Side-chain and backbone demands at an acylphosphatase surface

The target is the acylphosphatase of Borrelia garinii subsp. bavariensis, a member of a family of small enzymes that hydrolyse acylphosphates. The site considered here poses a mixed chemical problem. Its strands present lysine, arginine, glutamate and glutamine, while the neighbouring loops present tyrosine, phenylalanine and asparagine. A binder therefore meets charges that need suitable partners, aromatic rings that need nonpolar cover, and exposed backbone that can form hydrogen bonds. The binder is an antibody Fv, with a heavy chain (HC) and a light chain (LC), and its positions are counted sequentially along each chain rather than by an antibody numbering scheme. Every structure and every judgement of binding below is a computed prediction, with no experiment behind it.

Target sequence: MYKQQYFISGKVQGVGFRFFTEQIANNMKLKGFVKNLNDGRVEIVAFFNTNEQMKKFEKLLKNGNKYSNIENIEKKTLDENYPFQFNNFKIYY

Starting design: VH: QVQLKESGPGLVAPSQSLSITCTVSGLSSTKYEINWVRQPPGKGLEWLGMIRDDGSIGYNSTLKSRLSISKDNSKSQIFLKMNSLQTIDDARYYCVRIDFETNSFGYWGQGTLVTVSA VL: QAVVTQESALTTSPGETVTLTCRSSTGAVTGGYKANWVQEKPDHLFTGLIGATTKRAPGVPARFSGSLIGDKAALTITGAQTEDEAIYFCALERLGLWVFGGGTKLTVL

The predicted pose of the binder on its target:
């Protein structure tokens, strides 16, 4: 199980990026969330069963949607003990 | 109007388990997030965990090993179980429903007092 | 294991503006946190005031507002009233997990 946190910088708020992320994650049957941060970044938490699944998701994120412009993706591994059990992938607020 | 009511055992012997039921009006067909919060006598609030309608669950990281949260939508009930109680667990226990428009802790039960003593 | 810190006590007078703050031990509240504010009155009467850092809960008087100030979350009471004497808790959320501060006792003289 790979538990990852992402911070996405660039033109990523107000351009449908959270909805785009939710669609990708649900199509891949991932669990986690995506939300806007007060500093203009987007935060994503996602759980992966395989390294290949994780790399596919990251590649799709980097492509972005029609209206977004990804300047940077910061990636951080969450603690194995992160005490949240997701049942799906949703937009949080 | 949203209403929540906690029902618990009152008095619990040390090292035994606590079970509290939160009965929530209008739970079965709605989106919800129910948070468990406790307040030890004369002290502040401590978040214990939460459960959402979709079955997602989060726990206070320091208490995770002793906690279990579950639900029964058909009965409009949310359950808190805590193992290995000690006197430090003396508190009034609350279930709290999020107001989704504001994300505030908008709806509180009256709380149920739990005392751990011999 | 964030520790959330609030002023232990503040005193104000009717008509004055008072600001309560909420700080996290793990960094600035900006960018990564959502803040909620809760009022406690006797006997265990809890009222949610603010959600999502800035959103006033239904029925909460307009004198209550939530914001970010510097690296902290803040609750401002503009034109404090005697009934605002209470204990105020903030809660910070990160990664789906909440942590409450110790609470601020507000006295209105």
């Amino acid at each position: 199980m790979y538990k990852q946190q992402y911070f996405i910088s660039g033109k990523v708020q107000g351009v449908g990026f959270r909805f785009f992320t939710e669609q990708i994650a649900n199509n891949m049957k991932l669990k986690g969330f995506v939300k806007n941060l007060n500093d203009g970044r987007v935060e994503i938490v996602a759980f992966f069963n395989t390294n290949e699944q994780m790399k596919k998701f990251e590649k799709l994120l980097k492509n972005g949607n029609k209206y977004s412009n990804i300047e940077n993706i910061e990636k951080k591994t969450l603690d194995e003990n992160y005490p949240f059990q997701f049942n799906n992938f949703k937009i949080y607020y | 109007q949203v209403q929540l009511k906690e029902s618990g055992p009152g008095l619990v012997a040390p090292s035994q388990s606590l079970s509290i039921t939160c009965t929530v009006s209008g739970l079965s067909s709605t989106k919800y997030e129910i948070n468990w919060v406790r307040q030890p006598p004369g002290k502040g609030l401590e978040w214990l965990g939460m459960i959402r309608d979709d079955g997602s669950i989060g726990y206070n990281s320091t208490l995770k090993s002793r906690l279990s949260i579950s639900k029964d939508n058909s009965k409009s009930q949310i359950f808190l179980k805590m193992n290995s109680l000690q006197t430090i667990d003396d508190a009034r226990y609350y279930c709290v429903r999020i107001d989704f428009e504001t994300n505030s802790f908008g709806y509180w039960g009256q709380g149920t007092l739990v005392t751990v003593s011999a | 294991q964030a520790v959330v810190t609030q002023e232990s006590a503040l005193t104000t007078s009717p008509g004055e503006t008072v600001t309560l703050t909420c700080r996290s031990s793990t960094g600035a509240v900006t960018g990564g946190y959502k803040a909620n504010w809760v009022q406690e009155k006797p006997d265990h009467l809890f009222t949610g005031l603010i959600g999502a850092t800035t959103k006033r809960a239904p029925g909460v008087p307009a004198r209550f507002s939530g914001s970010l100030i510097g690296d902290k979350a803040a609750l401002t009471i503009t034109g404090a009233q005697t009934e605002d004497e209470a204990i105020y808790f903030c809660a910070l959320e990160r990664l789906g997990l909440w942590v409450f501060g110790g609470g601020t006792k507000l006295t209105v003289l």

Each trial places one mutation in the best design so far, which at the outset is the starting design. Trial 1 makes the mutation S to R at position 56 of HC, in CDR-H2. The side chain of S56 hydrogen-bonds to the backbone of target N87. Per the model, binding after S to R, relative to the best design so far, moves downward, and the mutation is dropped. The prediction offers no reliable placement for R56, so its contacts are unknown. A likely reason is size: arginine is much longer than the small serine that fits beside N87.

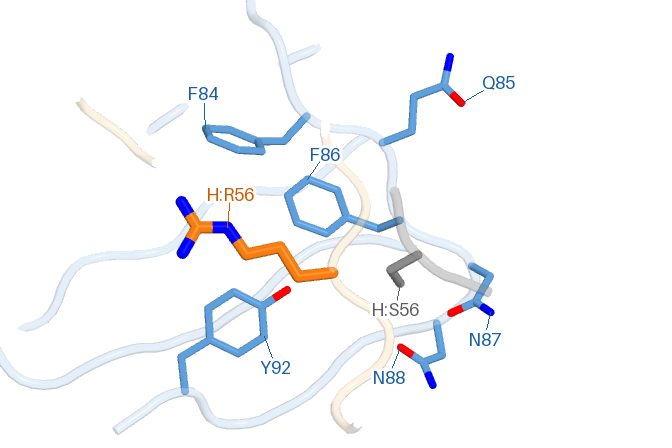
Close-up of S to R at HC position 56, with the old side chain in gray, the new one in orange and target residues, among them F84, N87 and Y92, in blue. Each close-up shows one of several predicted models, with close polar atoms joined by dashes; the discussion ignores those that don't recur across predictions.

Trial 2 makes the mutation I to L at position 57 of HC, next along CDR-H2. I57 meets the target through its backbone, which hydrogen-bonds to the backbone of target Q85. I to L, when placed in the best design so far, is predicted to shift binding unfavorably, and I57 stays. The pose of L57 is again too uncertain to read. The two side chains are alike in size and polarity, so the contacts do not explain the result.

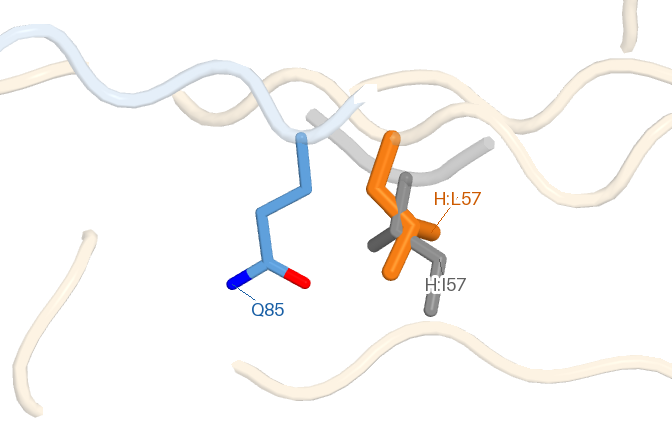
Close-up of I to L at HC position 57, with target Q85 drawn.

Trial 3 makes the mutation Y to W at position 33 of LC, in CDR-L1. Y33 only grazes target N38. Predicted affinity following Y to W turns out unchanged, and the best design so far keeps Y33. W33 makes no lasting contact with the target. Around it, the backbone of LC G31 gains a hydrogen bond with the backbone of N38, while LC K34 leaves target Y93 and comes close to target K35, a lysine of like charge. The small gain and the small losses may offset each other.

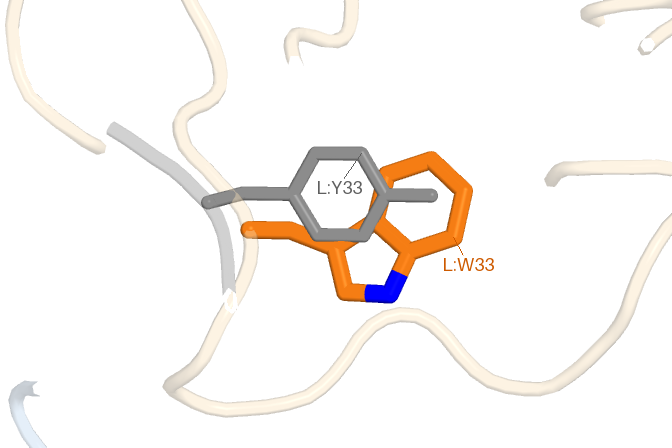
Close-up of Y to W at LC position 33, where no target residue is close enough to be drawn.

Trial 4 makes the mutation D to R at position 54 of HC, in CDR-H2. D54 is well engaged: its backbone hydrogen-bonds to target N87, and its side chain hydrogen-bonds to target N88 and lies against it. The computed verdict on D to R is reduced binding, so D54 remains. No trustworthy pose shows what R54 would touch. Charge is a plausible reason, since the mutation replaces a negative side chain with a positive one in the neighbourhood of target K90.

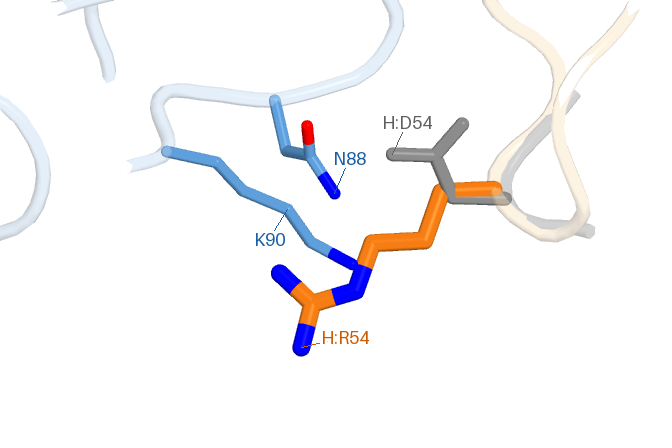
Close-up of D to R at HC position 54, the variant laid onto the earlier design's pose, with target N88 and K90 drawn.

Trial 5 makes the mutation L to Y at position 95 of LC, in CDR-L3. L95 rests against target Q5, L78 and Y82, and its backbone hydrogen-bonds to Y82. Predicted binding of the target by this binder after L to Y deteriorates, and L95 is kept. The model does not settle on a placement for Y95. Tyrosine is larger than leucine and carries a polar hydroxyl, and either feature may suit this spot poorly.

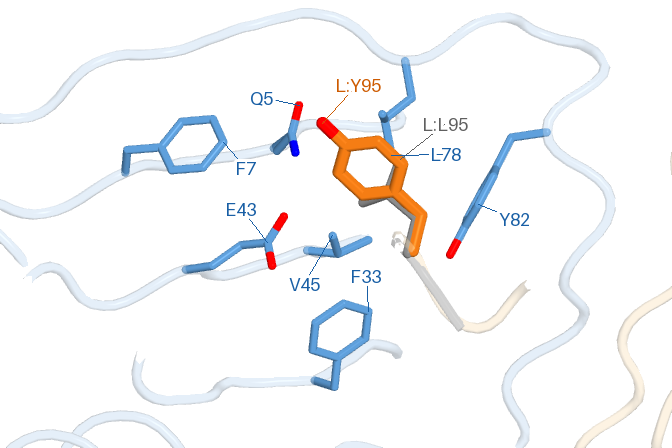
Close-up of L to Y at LC position 95, the variant laid onto the earlier design's pose, with target residues including Q5, L78 and Y82 drawn.

Trial 6 makes the mutation L to W at the same LC position 95, so the contacts at stake are again those with target Q5, L78 and Y82. Per the model, binding after L to W, relative to the best design so far, moves downward, and leucine holds its place. The new contacts cannot be read with confidence. Tryptophan lacks the hydroxyl of tyrosine but is larger still, which makes size the simpler explanation for both results.

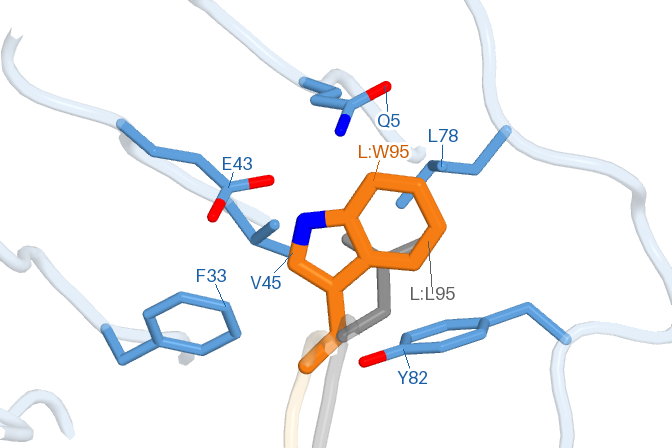
Close-up of L to W at LC position 95, the variant laid onto the earlier design's pose, with target residues including Q5, L78 and Y82 drawn.

Trial 7 makes the mutation G to A at position 31 of LC, in CDR-L1. G31 has no side chain and just brushes target D39. G to A, when placed in the best design so far, is predicted to shift binding favorably, and the mutation is carried forward. A31 now lies against target L37, N38 and D39. Elsewhere HC S56 gains contact with target F84, while LC L95 gives up Q5 and L78. The added methyl group probably helps by supplying a little nonpolar surface where there was none.

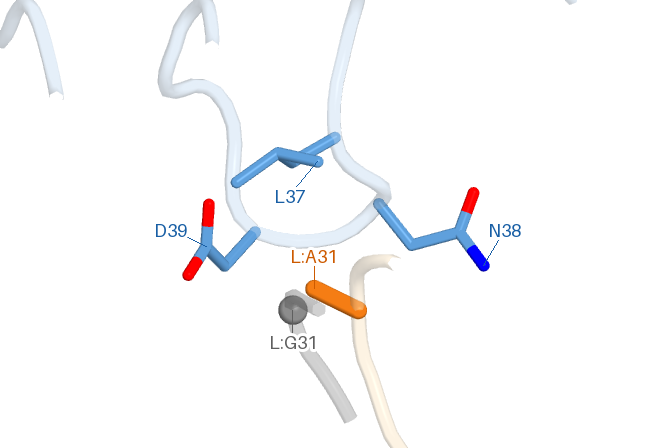
Close-up of G to A at LC position 31, with target L37, N38 and D39 drawn.

Trial 8 makes the mutation L to H at position 95 of LC. In the best design so far, which now contains A31, L95 contacts target Y82 through its side chain and through a backbone hydrogen bond. Predicted affinity following L to H turns out much lower, and L95 stays. The pose of H95 is not dependable. Histidine is close to leucine in size but far more polar, so a loss of nonpolar character is the likely reason here.

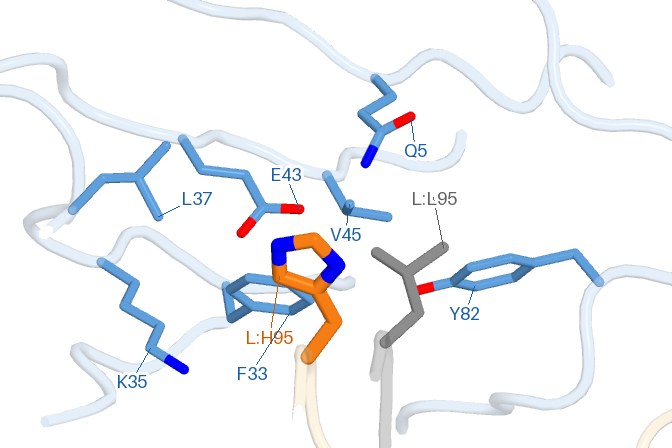
Close-up of L to H at LC position 95, with target residues including Q5, F33 and Y82 drawn.

Trial 9 makes the mutation I to Y at position 57 of HC, where the backbone of I57 pairs with that of target Q85. The computed verdict on I to Y is strongly reduced binding, and the isoleucine is retained. Whether the backbone pairing survives cannot be told, because Y57 has no reliable pose. The bulk of the ring may disturb this stretch of CDR-H2, although the contacts cannot confirm it.

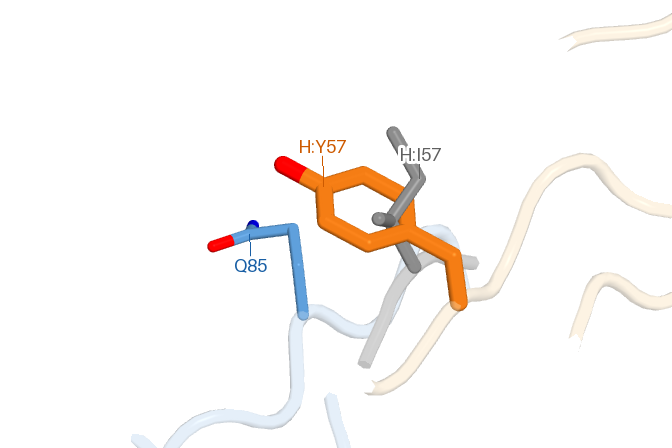
Close-up of I to Y at HC position 57, with target Q85 drawn.

Trial 10 makes the mutation G to Y at position 96 of LC, in CDR-L3. G96 makes only slight contact with target F84. Predicted binding of the target by this binder after G to Y deteriorates, and G96 is kept. The model leaves the position of Y96 unresolved. Going from no side chain to a large ring may simply ask for more room than the interface has.

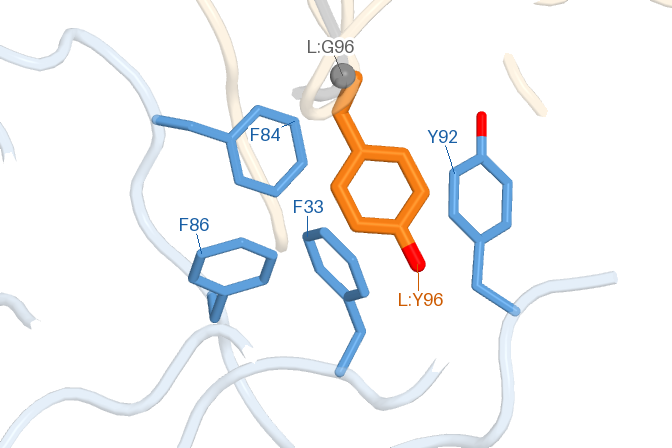
Close-up of G to Y at LC position 96, with target F33, F84, F86 and Y92 drawn.

Trial 11 makes the mutation G to L at the same LC position 96, starting from the same slight contact with target F84. Per the model, binding after G to L, relative to the best design so far, moves upward by a large margin, and L96 is carried forward. Its side chain lies against target F33, F84, F86 and Y92. LC Y33, through its backbone, and LC T53 both gain hydrogen bonds to target N38, and LC L95 regains Q5. In exchange, HC R52 loses its hydrogen bond to Y92 and HC D54 loses a salt bridge with K90, while HC K31 no longer sits near the like charge of K90. The likeliest reason is the nonpolar cover that leucine gives to a cluster of aromatic rings.

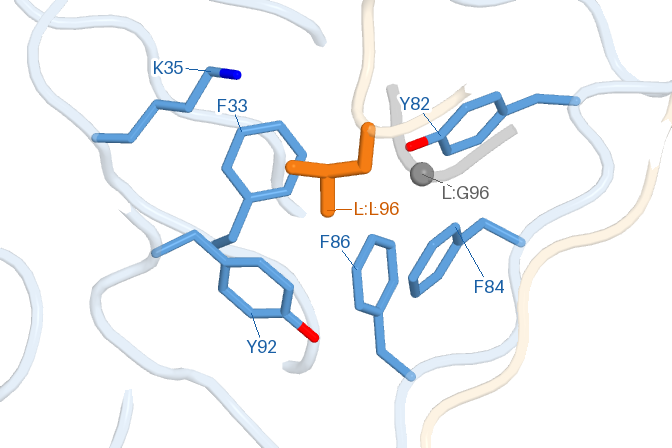
Close-up of G to L at LC position 96, with target residues including F33, F84, F86 and Y92 drawn.

Trial 12 makes the mutation L to V at position 96 of LC, where L96 covers target F33, F84, F86 and Y92. L to V, when placed in the best design so far, is predicted to shift binding unfavorably and by a wide margin, so leucine remains. V96 still reaches F33, F84 and Y92 but loses F86, and the hydrogen bonds of LC Y33 and T53 to N38 disappear. New hydrogen bonds from HC R52 to Y92 and from LC K34 to the backbone of Y93 do not make up for this. Valine is nonpolar too but shorter, and probably fills the space less well.

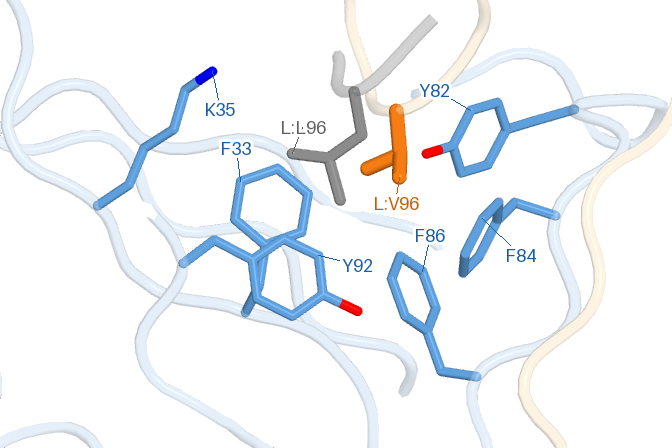
Close-up of L to V at LC position 96, with target residues including F33, F84, F86 and Y92 drawn.

Trial 13 makes the mutation S to H at position 29 of HC, in CDR-H1. S29 has no lasting contact with the target. Predicted affinity following S to H turns out unchanged, and S29 stays. H29 does not reach the target either. HC K64 gains a hydrogen bond to the backbone of target N81, and LC L68 gains contact with N38, but neither registers in the outcome. The position seems to lie too far from the target to matter much.

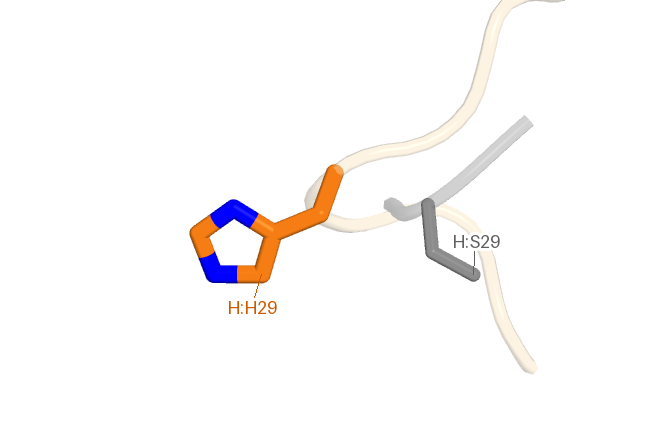
Close-up of S to H at HC position 29, where no target residue is close enough to be drawn.

Trial 14 makes the mutation S to M at position 56 of HC, where the serine side chain hydrogen-bonds to the backbone of target N87. The computed verdict on S to M is strongly reduced binding, and S56 is kept. M56 touches target F84, F86 and Y92, yet the hydrogen bond to N87 is gone. HC D54 also loses its hydrogen bond to N88, and LC L97 loses Y82. Added nonpolar contact apparently does not repay the loss of a small polar group here.

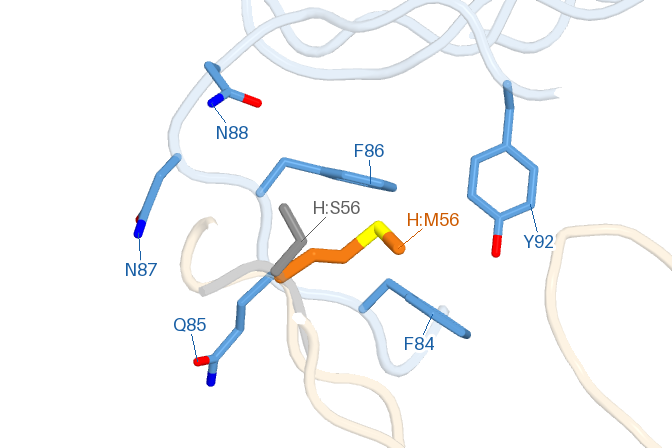
Close-up of S to M at HC position 56, with target residues including F84, F86, N87 and Y92 drawn.

Trial 15 makes the mutation K to Q at position 34 of LC, in CDR-L1. K34 lies against target Y93. Predicted binding of the target by this binder after K to Q improves, and Q34 is carried forward. Its side chain hydrogen-bonds to the backbone of Y93. On the heavy chain, the backbone of E101 gains a hydrogen bond to Y93, N103 settles against Y93, and S56 touches F86. A likely contribution is the removal of a positive charge from the vicinity of target K35, while a polar group is kept.

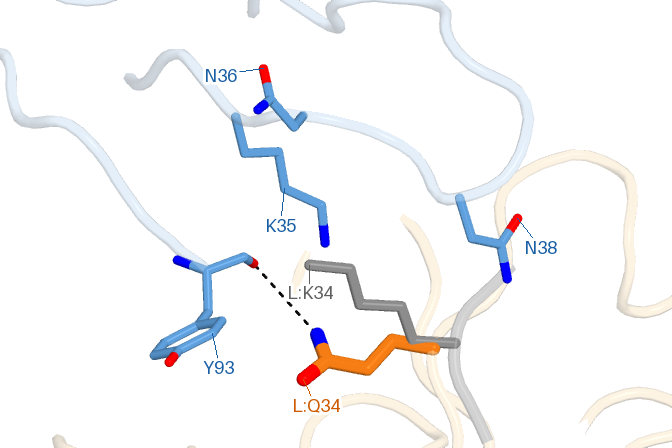
Close-up of K to Q at LC position 34, with target K35, N36, N38 and Y93 drawn.

Trial 16 makes the mutation L to F at position 96 of LC, where L96 covers target F33, F84, F86 and Y92. Per the model, binding after L to F, relative to the best design so far, moves far downward, and L96 remains. F96 touches the same four residues, so its own contacts do not explain the drop. The surroundings do change: HC D54 exchanges its contact with N88 for a salt bridge with K90, HC R52 hydrogen-bonds to Y92, and HC S56 and E101 lose F86 and Y93 respectively. The larger ring may push its neighbours out of place.

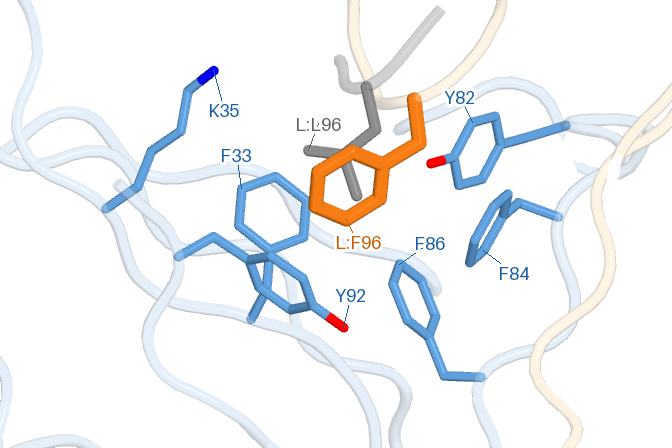
Close-up of L to F at LC position 96, with target residues including F33, F84, F86 and Y92 drawn.

Trial 17 makes the mutation I to V at position 57 of HC, where the backbone pairs with that of target Q85. I to V, when placed in the best design so far, leaves predicted binding where it was, and I57 is kept. V57 preserves the backbone hydrogen bond. Around Y93, the side chain of HC N103 gains a hydrogen bond to the target backbone, while HC E101, LC A52 and LC K55 lose their contacts; the backbone of LC G32 gains a hydrogen bond to N38. Valine resembles isoleucine in being nonpolar and branched next to the backbone, which may be why it is tolerated.

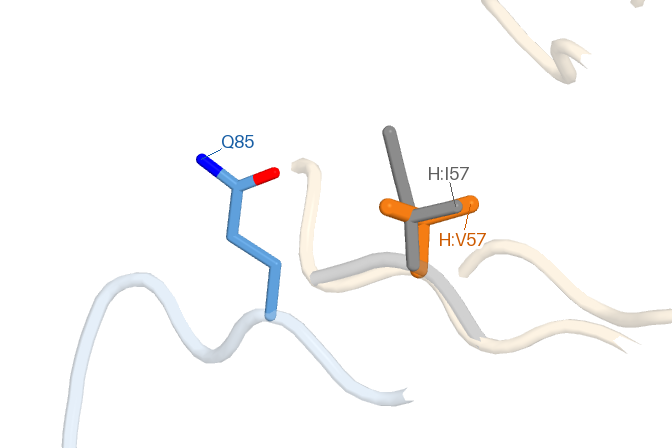
Close-up of I to V at HC position 57, with target Q85 drawn.

Trial 18 makes the mutation Q to R at position 34 of LC, where the side chain of Q34 hydrogen-bonds to the backbone of target Y93. Predicted affinity following Q to R turns out lower, and Q34 stays. R34 hydrogen-bonds instead to the backbone of N36 and sits close to the like charge of K35. HC E101, HC N103 and LC A52 all lose their contacts with Y93. Repulsion between the two positive charges is a likely reason.

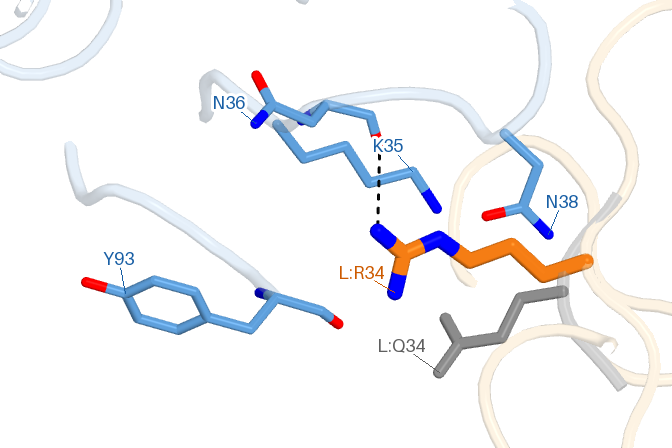
Close-up of Q to R at LC position 34, with target K35, N36, N38 and Y93 drawn.

The overall best is therefore the design that emerges from trial 15, which differs from the starting design by three LC mutations: G to A at position 31, K to Q at position 34 and G to L at position 96. It is predicted to bind far better than the starting design.

Final design: VH: QVQLKESGPGLVAPSQSLSITCTVSGLSSTKYEINWVRQPPGKGLEWLGMIRDDGSIGYNSTLKSRLSISKDNSKSQIFLKMNSLQTIDDARYYCVRIDFETNSFGYWGQGTLVTVSA VL: QAVVTQESALTTSPGETVTLTCRSSTGAVTAGYQANWVQEKPDHLFTGLIGATTKRAPGVPARFSGSLIGDKAALTITGAQTEDEAIYFCALERLLLWVFGGGTKLTVL

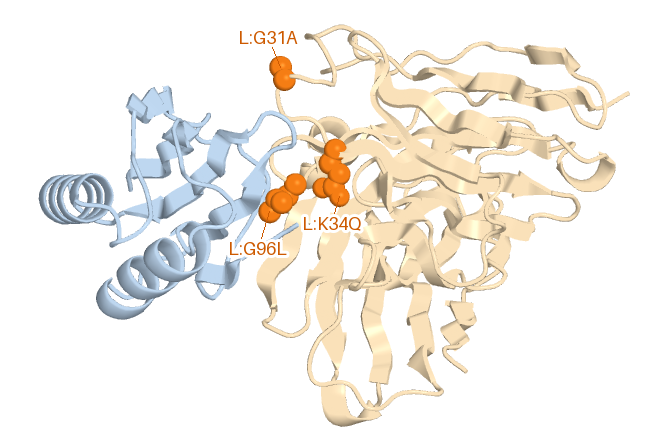
The whole final complex, with the target in pale blue, the binder in pale orange and the side chains that differ from the starting design as orange spheres.

Taken together, the predictions favor a binder that covers the aromatic cluster of F33, F84, F86 and Y92 with a nonpolar side chain of the right size. At LC position 96 that side chain is leucine: glycine leaves the cluster nearly bare, valine falls short, and phenylalanine and tyrosine also fare worse. At LC position 95, beside Q5, L78 and Y82, leucine is again preferred, and tyrosine, tryptophan and histidine are all disfavored. LC position 31 gains from the small step to alanine, though nothing larger is tested there.

Near K35 and Y93, the predictions favor a neutral polar side chain at LC position 34, with glutamine ahead of both lysine and arginine. A further positive charge beside K35 is best avoided. LC E93, which forms a salt bridge with K35, has the opposite charge and fits this picture, but it is never varied.

Along CDR-H2, the site appears to want hydrogen bonds more than bulk. Serine at HC position 56 is preferred over arginine and methionine, and aspartate at 54 over arginine, the only alternative tried. At 57, isoleucine and valine are predicted to be equivalent, while leucine and tyrosine are worse for reasons the contacts leave open. HC position 29 and LC position 33 each tolerate the single change tried, so they offer little evidence in either direction. The predictions thus advise against large side chains where a small one already fits, and against counting contacts alone, since phenylalanine at LC position 96 keeps every contact of leucine and is still predicted to bind far less well.